Scientist: What surface does this nanobody cover on its target, the HEPN domain-containing protein from a Candidatus Bathyarchaeota archaeon?

Colleague: A helical face and an adjoining loop, with a mix of aromatic, aliphatic and charged side chains. All structures and outcomes here are computed, not measured, and each effect comes from comparing predicted interfaces.

Scientist: The target sequence is MDDGKVKKIVESLERASKHIIKASEKTVEDEDFHLSIWHGAAEAEYAAFLLSIYGQLHNFYPEIRHTSNKESSTDDYNGRLSEARSLLSKAIELLGSDSKSAYENVRSAIFILRNIENKFGKDRFIRFSAGKS

The starting nanobody is QVQLQESGGGLVQAGGSLRLSCAASGNISSSVIMGWYRQAPGKEREFVAGIIAGYTSYADSVKGRFTISRDNAKNTVYLQMNSLKPEDTAVYYCAALDFARNKDYWGQGTQVTVSS

Backbone model:
């Protein structure tokens, strides 16, 4: 991957991480929590998409794993959000050396973020996603 | 379950234009990645163009000549192909990439042949 492609992916991953940080500063009752998760997931999906193109990974289905606890409390959100941020940071480190592992890390972060969205009611997520492009 | 159907392929002379359509059936979130890939005989499938949440991306070989667009009301993605070259000859596949569910959906493909 050339430097311009790497930069584009890094910028998208950094935007995703900033949205996750904003979400971690809010309670789940805050409308901005869900909006921040949505934006974070969207930026991570864009980064994964770019990785799939530039790394020729479009036919690769990584085994998605994460070590966060099962959904037992609101403390699980902060732990899961921290795990998602760690995965994105690691993906940035790997971009220059192992794009397949970087892709796996980003896909795992996406899974965490979208799982959080699903848990808190589809009507709220449908409302937030329907107005964006 | 998502099903994708491509149309609009055919034979065209170099320098000509074609517009491909991909109609999706089933429930597709507007955040799912929709894209076009192509495969020439004896070659691996390669990315052409994609759209997600308003972001677009293009392979370097088609940038400036191809345009992807999406009509969410019709669940349809379009690929406008201008200034076609013989190198663009391939089977073009529509794809829907659902990273949230770890699932990708593919159409059966439509042939594009560009004669010199």
């Amino acid at each position: 991957m050339d430097d311009g492609k790497v930069k584009k992916i890094v910028e998208s991953l950094e935007r995703a991480s900033k949205h996750i940080i904003k979400a971690s500063e809010k309670t789940v009752e805050d409308e901005d929590f869900h909006l921040s998760i949505w934006h974070g997931a969207a930026e991570a999906e864009y980064a994964a998409f770019l990785l799939s193109i530039y790394g020729q990974l479009h036919n690769f289905y990584p085994e998605i794993r994460h070590t966060s606890n099962k959904e037992s409390s609101t403390d699980d959100y902060n732990g899961r959000l921290s795990e998602a941020r760690s995965l994105l940071s690691k993906a940035i480190e790997l971009l220059g050396s192992d794009s397949k592992s970087a892709y796996e890390n980003v896909r795992s972060a996406i899974f965490i973020l979208r799982n959080i969205e699903n848990k808190f009611g589809k009507d709220r997520f449908i409302r937030f996603s329907a107005g964006k492009s | 379950q998502v099903q994708l159907q491509e149309s609009g392929g055919g034979l065209v002379q170099a320098g000509g234009s074609l517009r491909l359509s991909c109609a999706a059936s089933g429930n597709i979130s507007s955040s799912v990645i929709m894209g076009w890939y192509r495969q020439a005989p004896g070659k691996e499938r390669e990315f052409v163009a994609g759209i997600i949440a308003g972001y677009t991306s293009y392979a370097d070989s088609v940038k400036g000549r191809f345009t992807i667009s999406r009509d969410n009301a019709k669940n349809t993605v379009y690929l406008q192909m201008n200034s076609l070259k013989p190198e663009d000859t391939a089977v073009y596949y529509c794809a829907a990439l659902d990273f949230a569910r770890n699932k990708d959906y593919w159409g059966q493909g439509t042939q594009v042949t560009v004669s010199s």

Numbering runs sequentially along each chain, with no antibody scheme. Replacements are always in the binder, and each step is made from and compared with the best design so far.

Take Ile51Leu/Asn102Gln/Asp104Trp. Ile51 grazes the target's Phe49. In CDR3, Asn102 hydrogen-bonds to the target's Arg107 and Pro62 backbone and rests on Ile64, while Asp104 hydrogen-bonds to its Tyr61. Would this tighten or loosen the grip?

Colleague: Loosen it greatly, by prediction. No reliable binding pose emerges, so there are no contacts to interpret and no single replacement to blame.

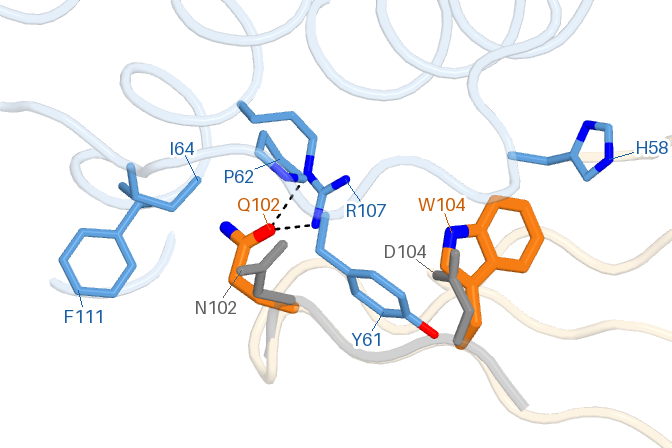
Asn102Gln and Asp104Trp near the target's Tyr61, Pro62 and Arg107, with old side chains gray, new ones orange and target residues blue. Here and below, any dashes link polar atoms that lie close in one sampled model; the text goes by what most predictions agree on, which may be fewer bonds.

Scientist: I'm tempted to drop Ile33Val/Thr56Arg/Asn102Ser. Besides Asn102, it changes Ile33 in CDR1, which lies against the target's Phe49, and Thr56, which brushes its Tyr46. Would I miss a better binder?

Colleague: No, predicted binding is about the same, so we keep the starting design. Val33 still meets the target's Phe49, now joined by the binder's Ser57. Arg56 finds no steady partner, and Ser102 makes only faint contacts. Either Asn102's hydrogen bonds are worth little or something offsets their loss.

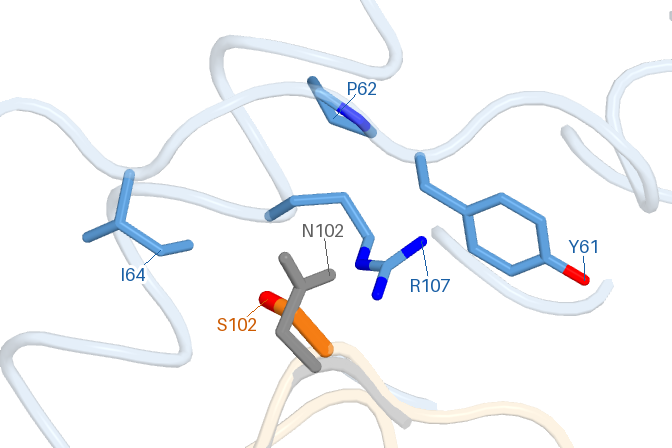
Asn102Ser beside the target's Tyr61, Pro62, Ile64 and Arg107.

Scientist: In Gly50Arg/Ala100Gln/Lys103Tyr, Gly50 hardly reaches the target's Phe49, Ala100 sits against its Arg114, and Lys103 has no steady contact. Does the variant bind more tightly or more loosely?

Colleague: Far more loosely in the prediction, with no trustworthy pose. Arginine may not fit where glycine was, but the replacements can't be separated.

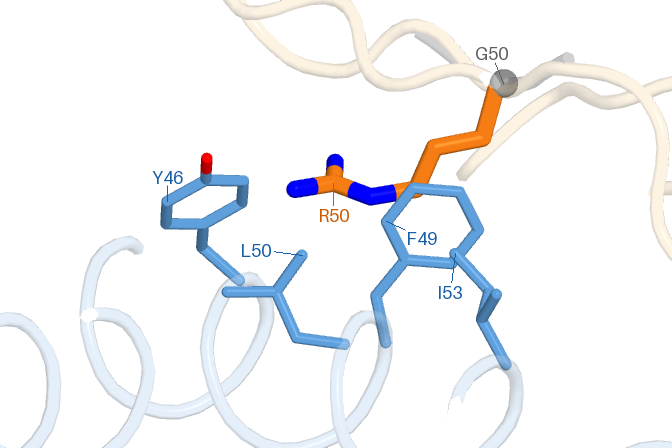
Gly50Arg near the target's Tyr46, Phe49 and Ile53, with the variant laid onto the earlier design's pose.

Scientist: Does Ala53Arg/Leu97Ile/Asn102Asp make a weaker binder? Ala53 in CDR2 has no steady partner, Leu97 skims the target's Phe49, and Asn102 has its original hydrogen bonds.

Colleague: No, it is predicted to be stronger, and all three carry forward. The pose shifts. Arg53 forms a salt bridge with the target's Glu45, hydrogen-bonds to its Ala42 backbone and packs against Trp38 and Ala42, though it comes close to the like-charged Arg114. Asp102 pairs with the target's Arg107 and touches Phe111, while Ile97 contributes little contact. The binder's Ser31 gains a hydrogen bond to Glu45, and its Ser57 meets Phe49 as its Phe47 leaves. Complementary charges plausibly explain the gain, though no replacement is isolated.

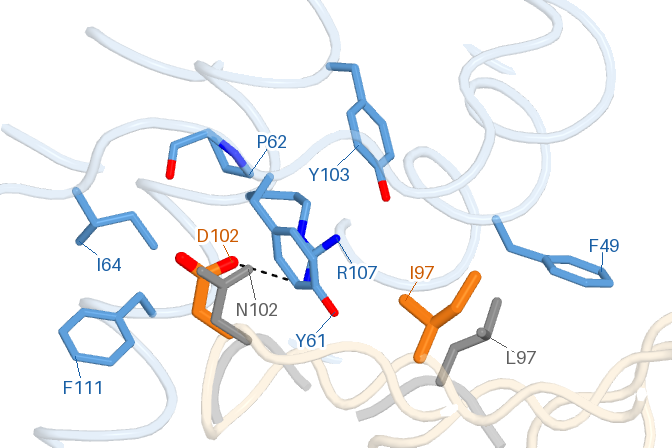
Asn102Asp and Leu97Ile with the target's Phe49, Tyr103, Arg107 and Phe111.

Scientist: Ile52 now rests on the target's Phe49, and Lys103 just reaches its Arg107. Would Ile52Leu/Lys103Ile tighten or loosen the grip?

Colleague: Tighten it, the model says, making this the best design so far. Leu52 covers both Glu45 and Phe49 of the target, Ile103 meets its Ile64, and the binder's Arg45 gains a backbone hydrogen bond to its His58. Better nonpolar packing may help, as may removing a positive charge near Arg107.

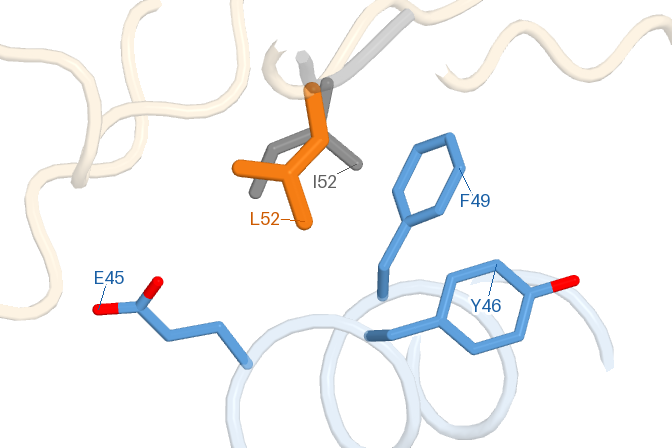
Ile52Leu beside the target's Glu45, Tyr46 and Phe49.

Scientist: Would skipping Tyr55Ile/Ile97Asp cost me a better binder? Tyr55 leans on the target's Tyr46, and Ile97 lightly touches its Tyr103 and Arg107.

Colleague: No, predicted binding falls sharply. The pose moves, Ile55 still touches the target's Tyr46, and Asp97 has no steady contact. An unpaired charge near the interface could be costly, as could losing the aromatic ring.

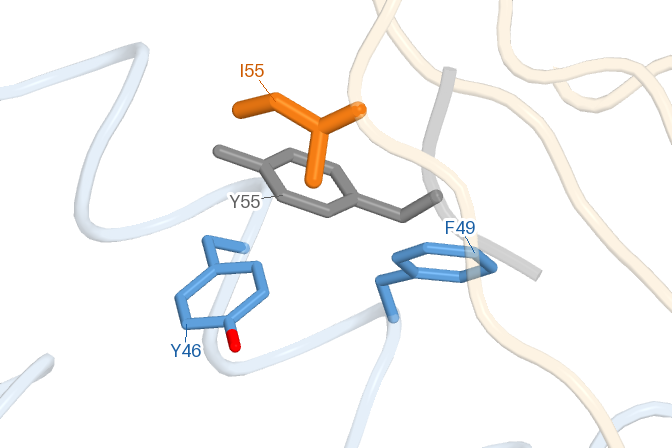
Tyr55Ile next to the target's Tyr46 and Phe49.

Scientist: What about Ile33Ala alone, where isoleucine packs against the target's Phe49? Tighter or looser?

Colleague: Tighter by prediction, so Ala33 stays. It still contacts Phe49, and no new contact explains the gain. Perhaps a small side chain lets the ring settle more comfortably, although the intermediate valine brought no evident gain in its earlier combination.

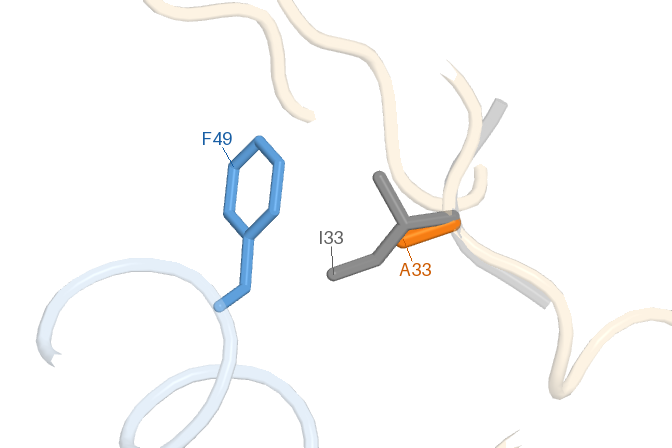
Ile33Ala against the target's Phe49.

Scientist: Does Ala100Tyr/Ile103Trp weaken binding? Ala100 rests on the target's Arg114, and Ile103 now only grazes its Arg107.

Colleague: Yes, the predicted loss is large. Tyr100 packs against the target's Phe111, Arg114 and Asn115 and hydrogen-bonds to Asn115 and Asn118, while Trp103 makes scant contact. But the pose shifts. Despite new backbone hydrogen bonds to the target's Arg107, the binder's Asp104 loses a salt bridge to that residue, and its Phe99 leaves the target's Ile110. The added bulk seems to displace more useful interactions.

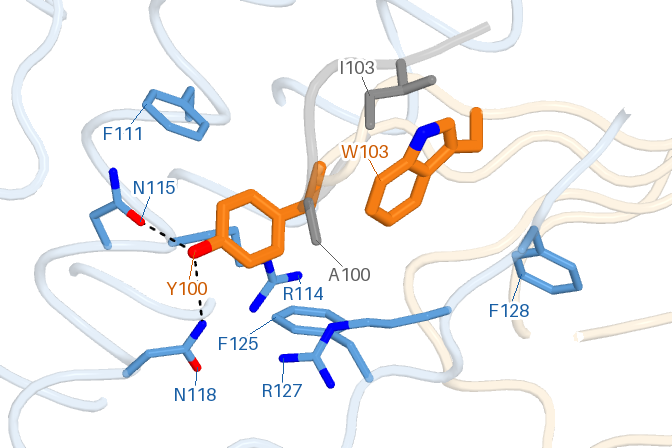
Ala100Tyr and Ile103Trp, with the target's Phe111, Arg114, Asn115 and Asn118.

Scientist: Ala33 touches the target's Phe49, Tyr55 its Tyr46, and Phe99 in CDR3 sits among its Glu45, Ala48, Arg107 and Ile110. What would Ala33Val/Tyr55Val/Phe99His do to the grip?

Colleague: Loosen it greatly in the model, leaving no dependable pose. The smaller, more polar histidine may suit that site poorly, but two other contacts change with it.

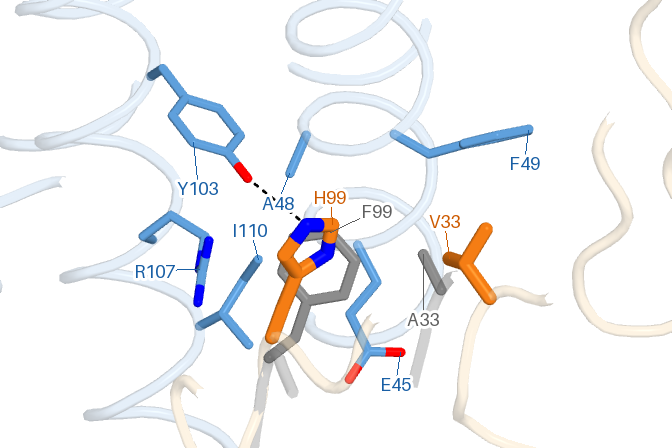
Phe99His and Ala33Val near the target's Glu45, Ala48, Phe49, Arg107 and Ile110.

Scientist: Can I drop Arg53Val/Tyr55Met without missing anything? Arg53 holds the target's Glu45 and Ala42, and Tyr55 lies on its Tyr46.

Colleague: You can, since predicted binding declines. Met55 keeps contact with Tyr46, but Val53 has no steady partner. Losing arginine's salt bridge and backbone hydrogen bond is a likely cause.

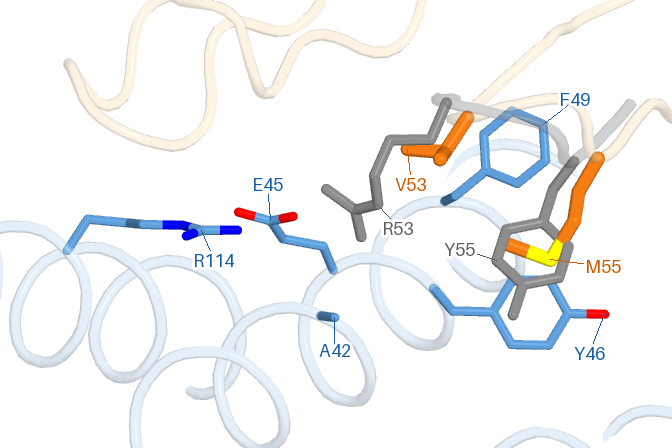
Arg53Val and Tyr55Met by the target's Ala42, Glu45, Tyr46 and Arg114.

Scientist: Phe99Trp/Asp104Glu enlarges the ring between the target's Glu45 and Ile110 and lengthens the acid paired with its Arg107. Is binding tighter or looser?

Colleague: Much looser, as computed. Trp99 keeps the old contacts and adds the target's Phe49 and a hydrogen bond to its Tyr103. However, the pose shifts, Glu104 loses the salt bridge, and the binder's Ser31 loses its hydrogen bonds to the target's Glu45 and Arg114. Preserving chemical type apparently isn't enough when size changes.

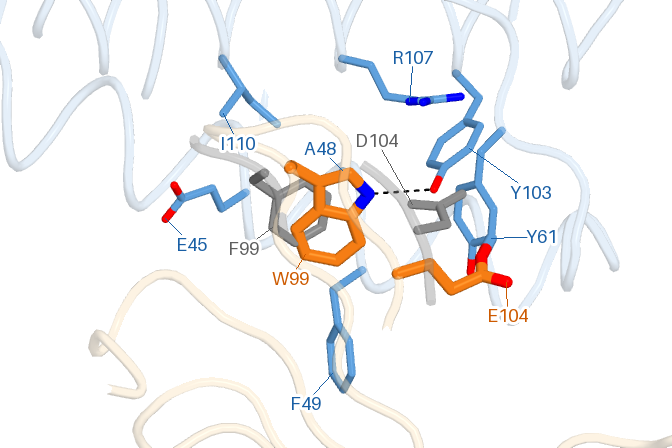
Phe99Trp and Asp104Glu with the target's Glu45, Phe49, Tyr61, Tyr103 and Arg107.

Scientist: Does Leu52Ile/Ala100Phe make a weaker binder? Leu52 covers the target's Glu45 and Phe49, and Ala100 its Arg114.

Colleague: Yes, far weaker by prediction. Ile52 keeps both partners, Phe100 adds the target's Asn115, and the binder's Arg53 picks up Trp38, so the contacts don't explain it. Still, every variant so far that enlarges position 100 fares badly.

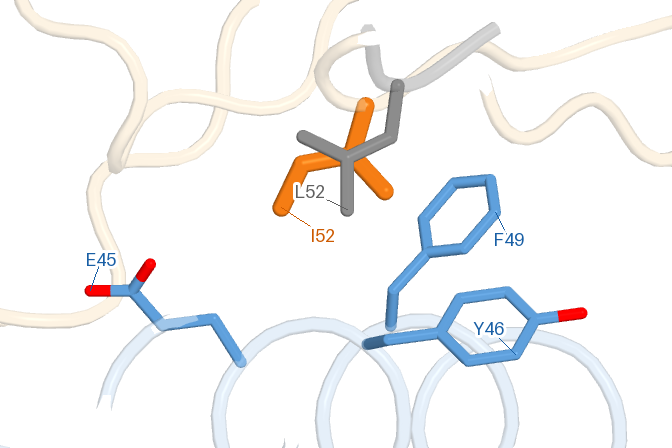
Leu52Ile beside the target's Glu45, Tyr46 and Phe49.

Scientist: Would Ile51Phe/Leu52Asn tighten or loosen the grip? Ile51 only brushes the target's Phe49, while Leu52 packs on it and on Glu45.

Colleague: The prediction is much looser. Phe51 gains nothing, and Asn52 keeps only Phe49. The pose shifts, and the binder's Arg53 loses its hydrogen bond to the target's Ala42 backbone. A polar amide probably covers the aromatic ring less well, and the bulkier neighbor may disturb CDR2.

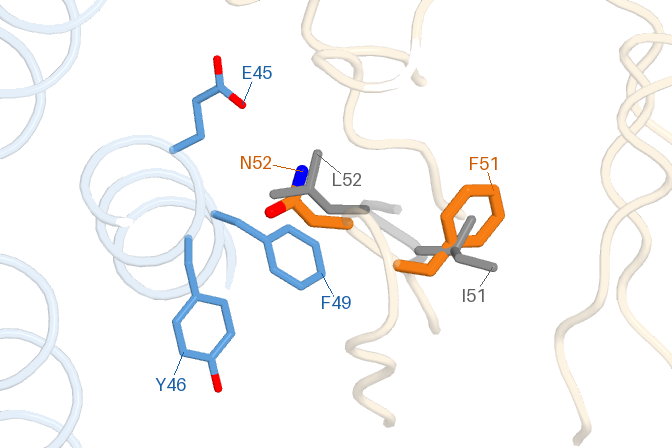
Leu52Asn and Ile51Phe near the target's Glu45, Tyr46 and Phe49.

Scientist: I might leave out Ser31Glu/Phe99Trp/Ala100Met. Ser31 hydrogen-bonds to the target's Glu45 and Arg114, Phe99 sits by its Ala48 and Ile110, and Ala100 meets Arg114. Would I miss an improvement?

Colleague: No, expected binding drops steeply. Glu31 trades those hydrogen bonds for a negative charge near the target's Glu45, which probably repels it. Trp99 keeps the same partners and Met100 reaches the target's Asn118, but the binder's Ala33 comes off Phe49.

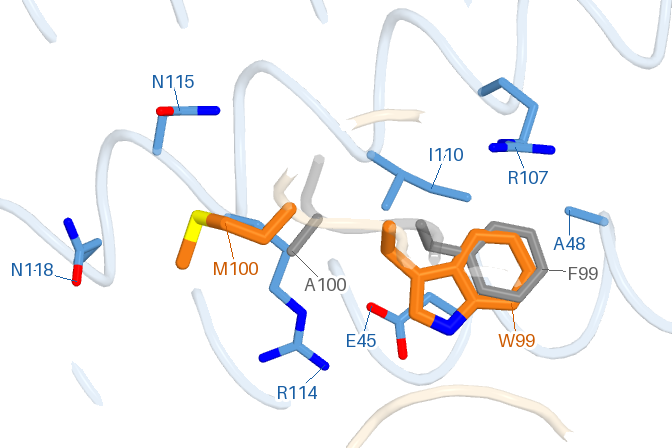
Phe99Trp and Ala100Met with the target's Glu45, Arg107, Ile110, Arg114 and Asn118.

Scientist: Ser31Lys/Arg53Thr changes that same serine and the arginine holding the target's Glu45 and Ala42. More tightly bound, or more loosely?

Colleague: Far more loosely, the model predicts. Lys31 lands against the target's positive Arg114, and Thr53 makes no steady contact. Position 31 lies between opposite charges, so either sign may meet repulsion, whereas a neutral hydroxyl can bond to both.

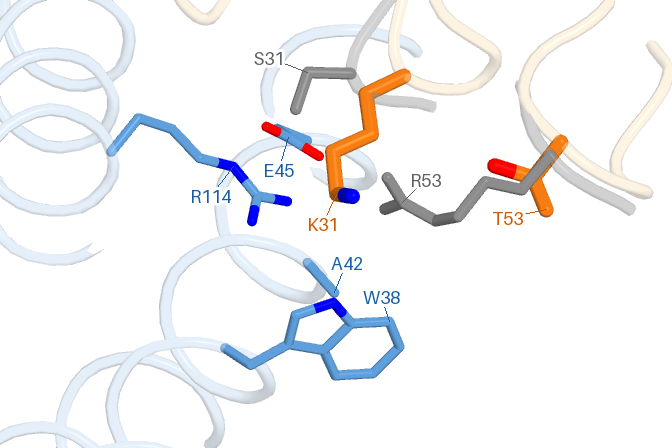
Ser31Lys and Arg53Thr near the target's Trp38, Ala42, Glu45 and Arg114.

Scientist: Does Asp102Pro weaken binding? Asp102 now forms salt bridges with the target's Arg65 and Arg107 and touches its Phe111.

Colleague: Yes, it is predicted to be weaker. Pro102 packs only against the target's Ile64 and the pose shifts, with a new backbone hydrogen bond from the binder's Arg101 to Arg107. This single replacement supports an acid here, although proline may also reshape the loop.

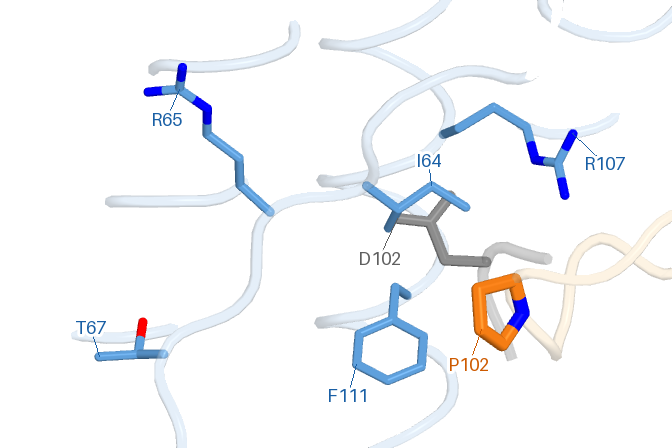
Asp102Pro among the target's Ile64, Arg65, Arg107 and Phe111.

Scientist: Which design is best overall?

Colleague: The one carrying Ile33Ala/Ile52Leu/Ala53Arg/Leu97Ile/Asn102Asp/Lys103Ile. Its interface is confidently modelled, and its predicted binding is far better than at the start.

Its sequence is QVQLQESGGGLVQAGGSLRLSCAASGNISSSVAMGWYRQAPGKEREFVAGILRGYTSYADSVKGRFTISRDNAKNTVYLQMNSLKPEDTAVYYCAAIDFARDIDYWGQGTQVTVSS

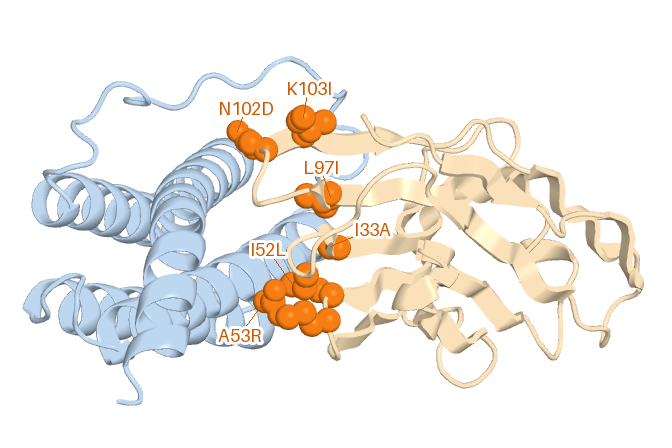
The final complex, with the target pale blue, the binder pale orange and side chains that differ from the start as orange spheres.

Scientist: So what does this target want from a binder?

Colleague: The predictions favor close packing flanked by matched charges. Around the target's Phe49, that means a small Ala33 and a nonpolar Leu52, with Tyr55 on its Tyr46 and Phe99 between its Glu45, Ala48, Arg107 and Ile110. The target's Glu45 suits the binder's long, positive Arg53 and neutral Ser31. Its Arg107 suits the short acids Asp102 and Asp104, with Asp102 also reaching Arg65. Framework residues add contacts with the target's Ile53, His58 and Pro62.

The predictions disfavor a charge at binder position 31, an acid at 97, a polar residue at 52, shortening Arg53, replacing Phe99 or Tyr55, and enlarging Ala100, even when that adds contacts. Most of this rests on combined replacements, and only the preferences for Ala33 over isoleucine and Asp102 over proline are isolated.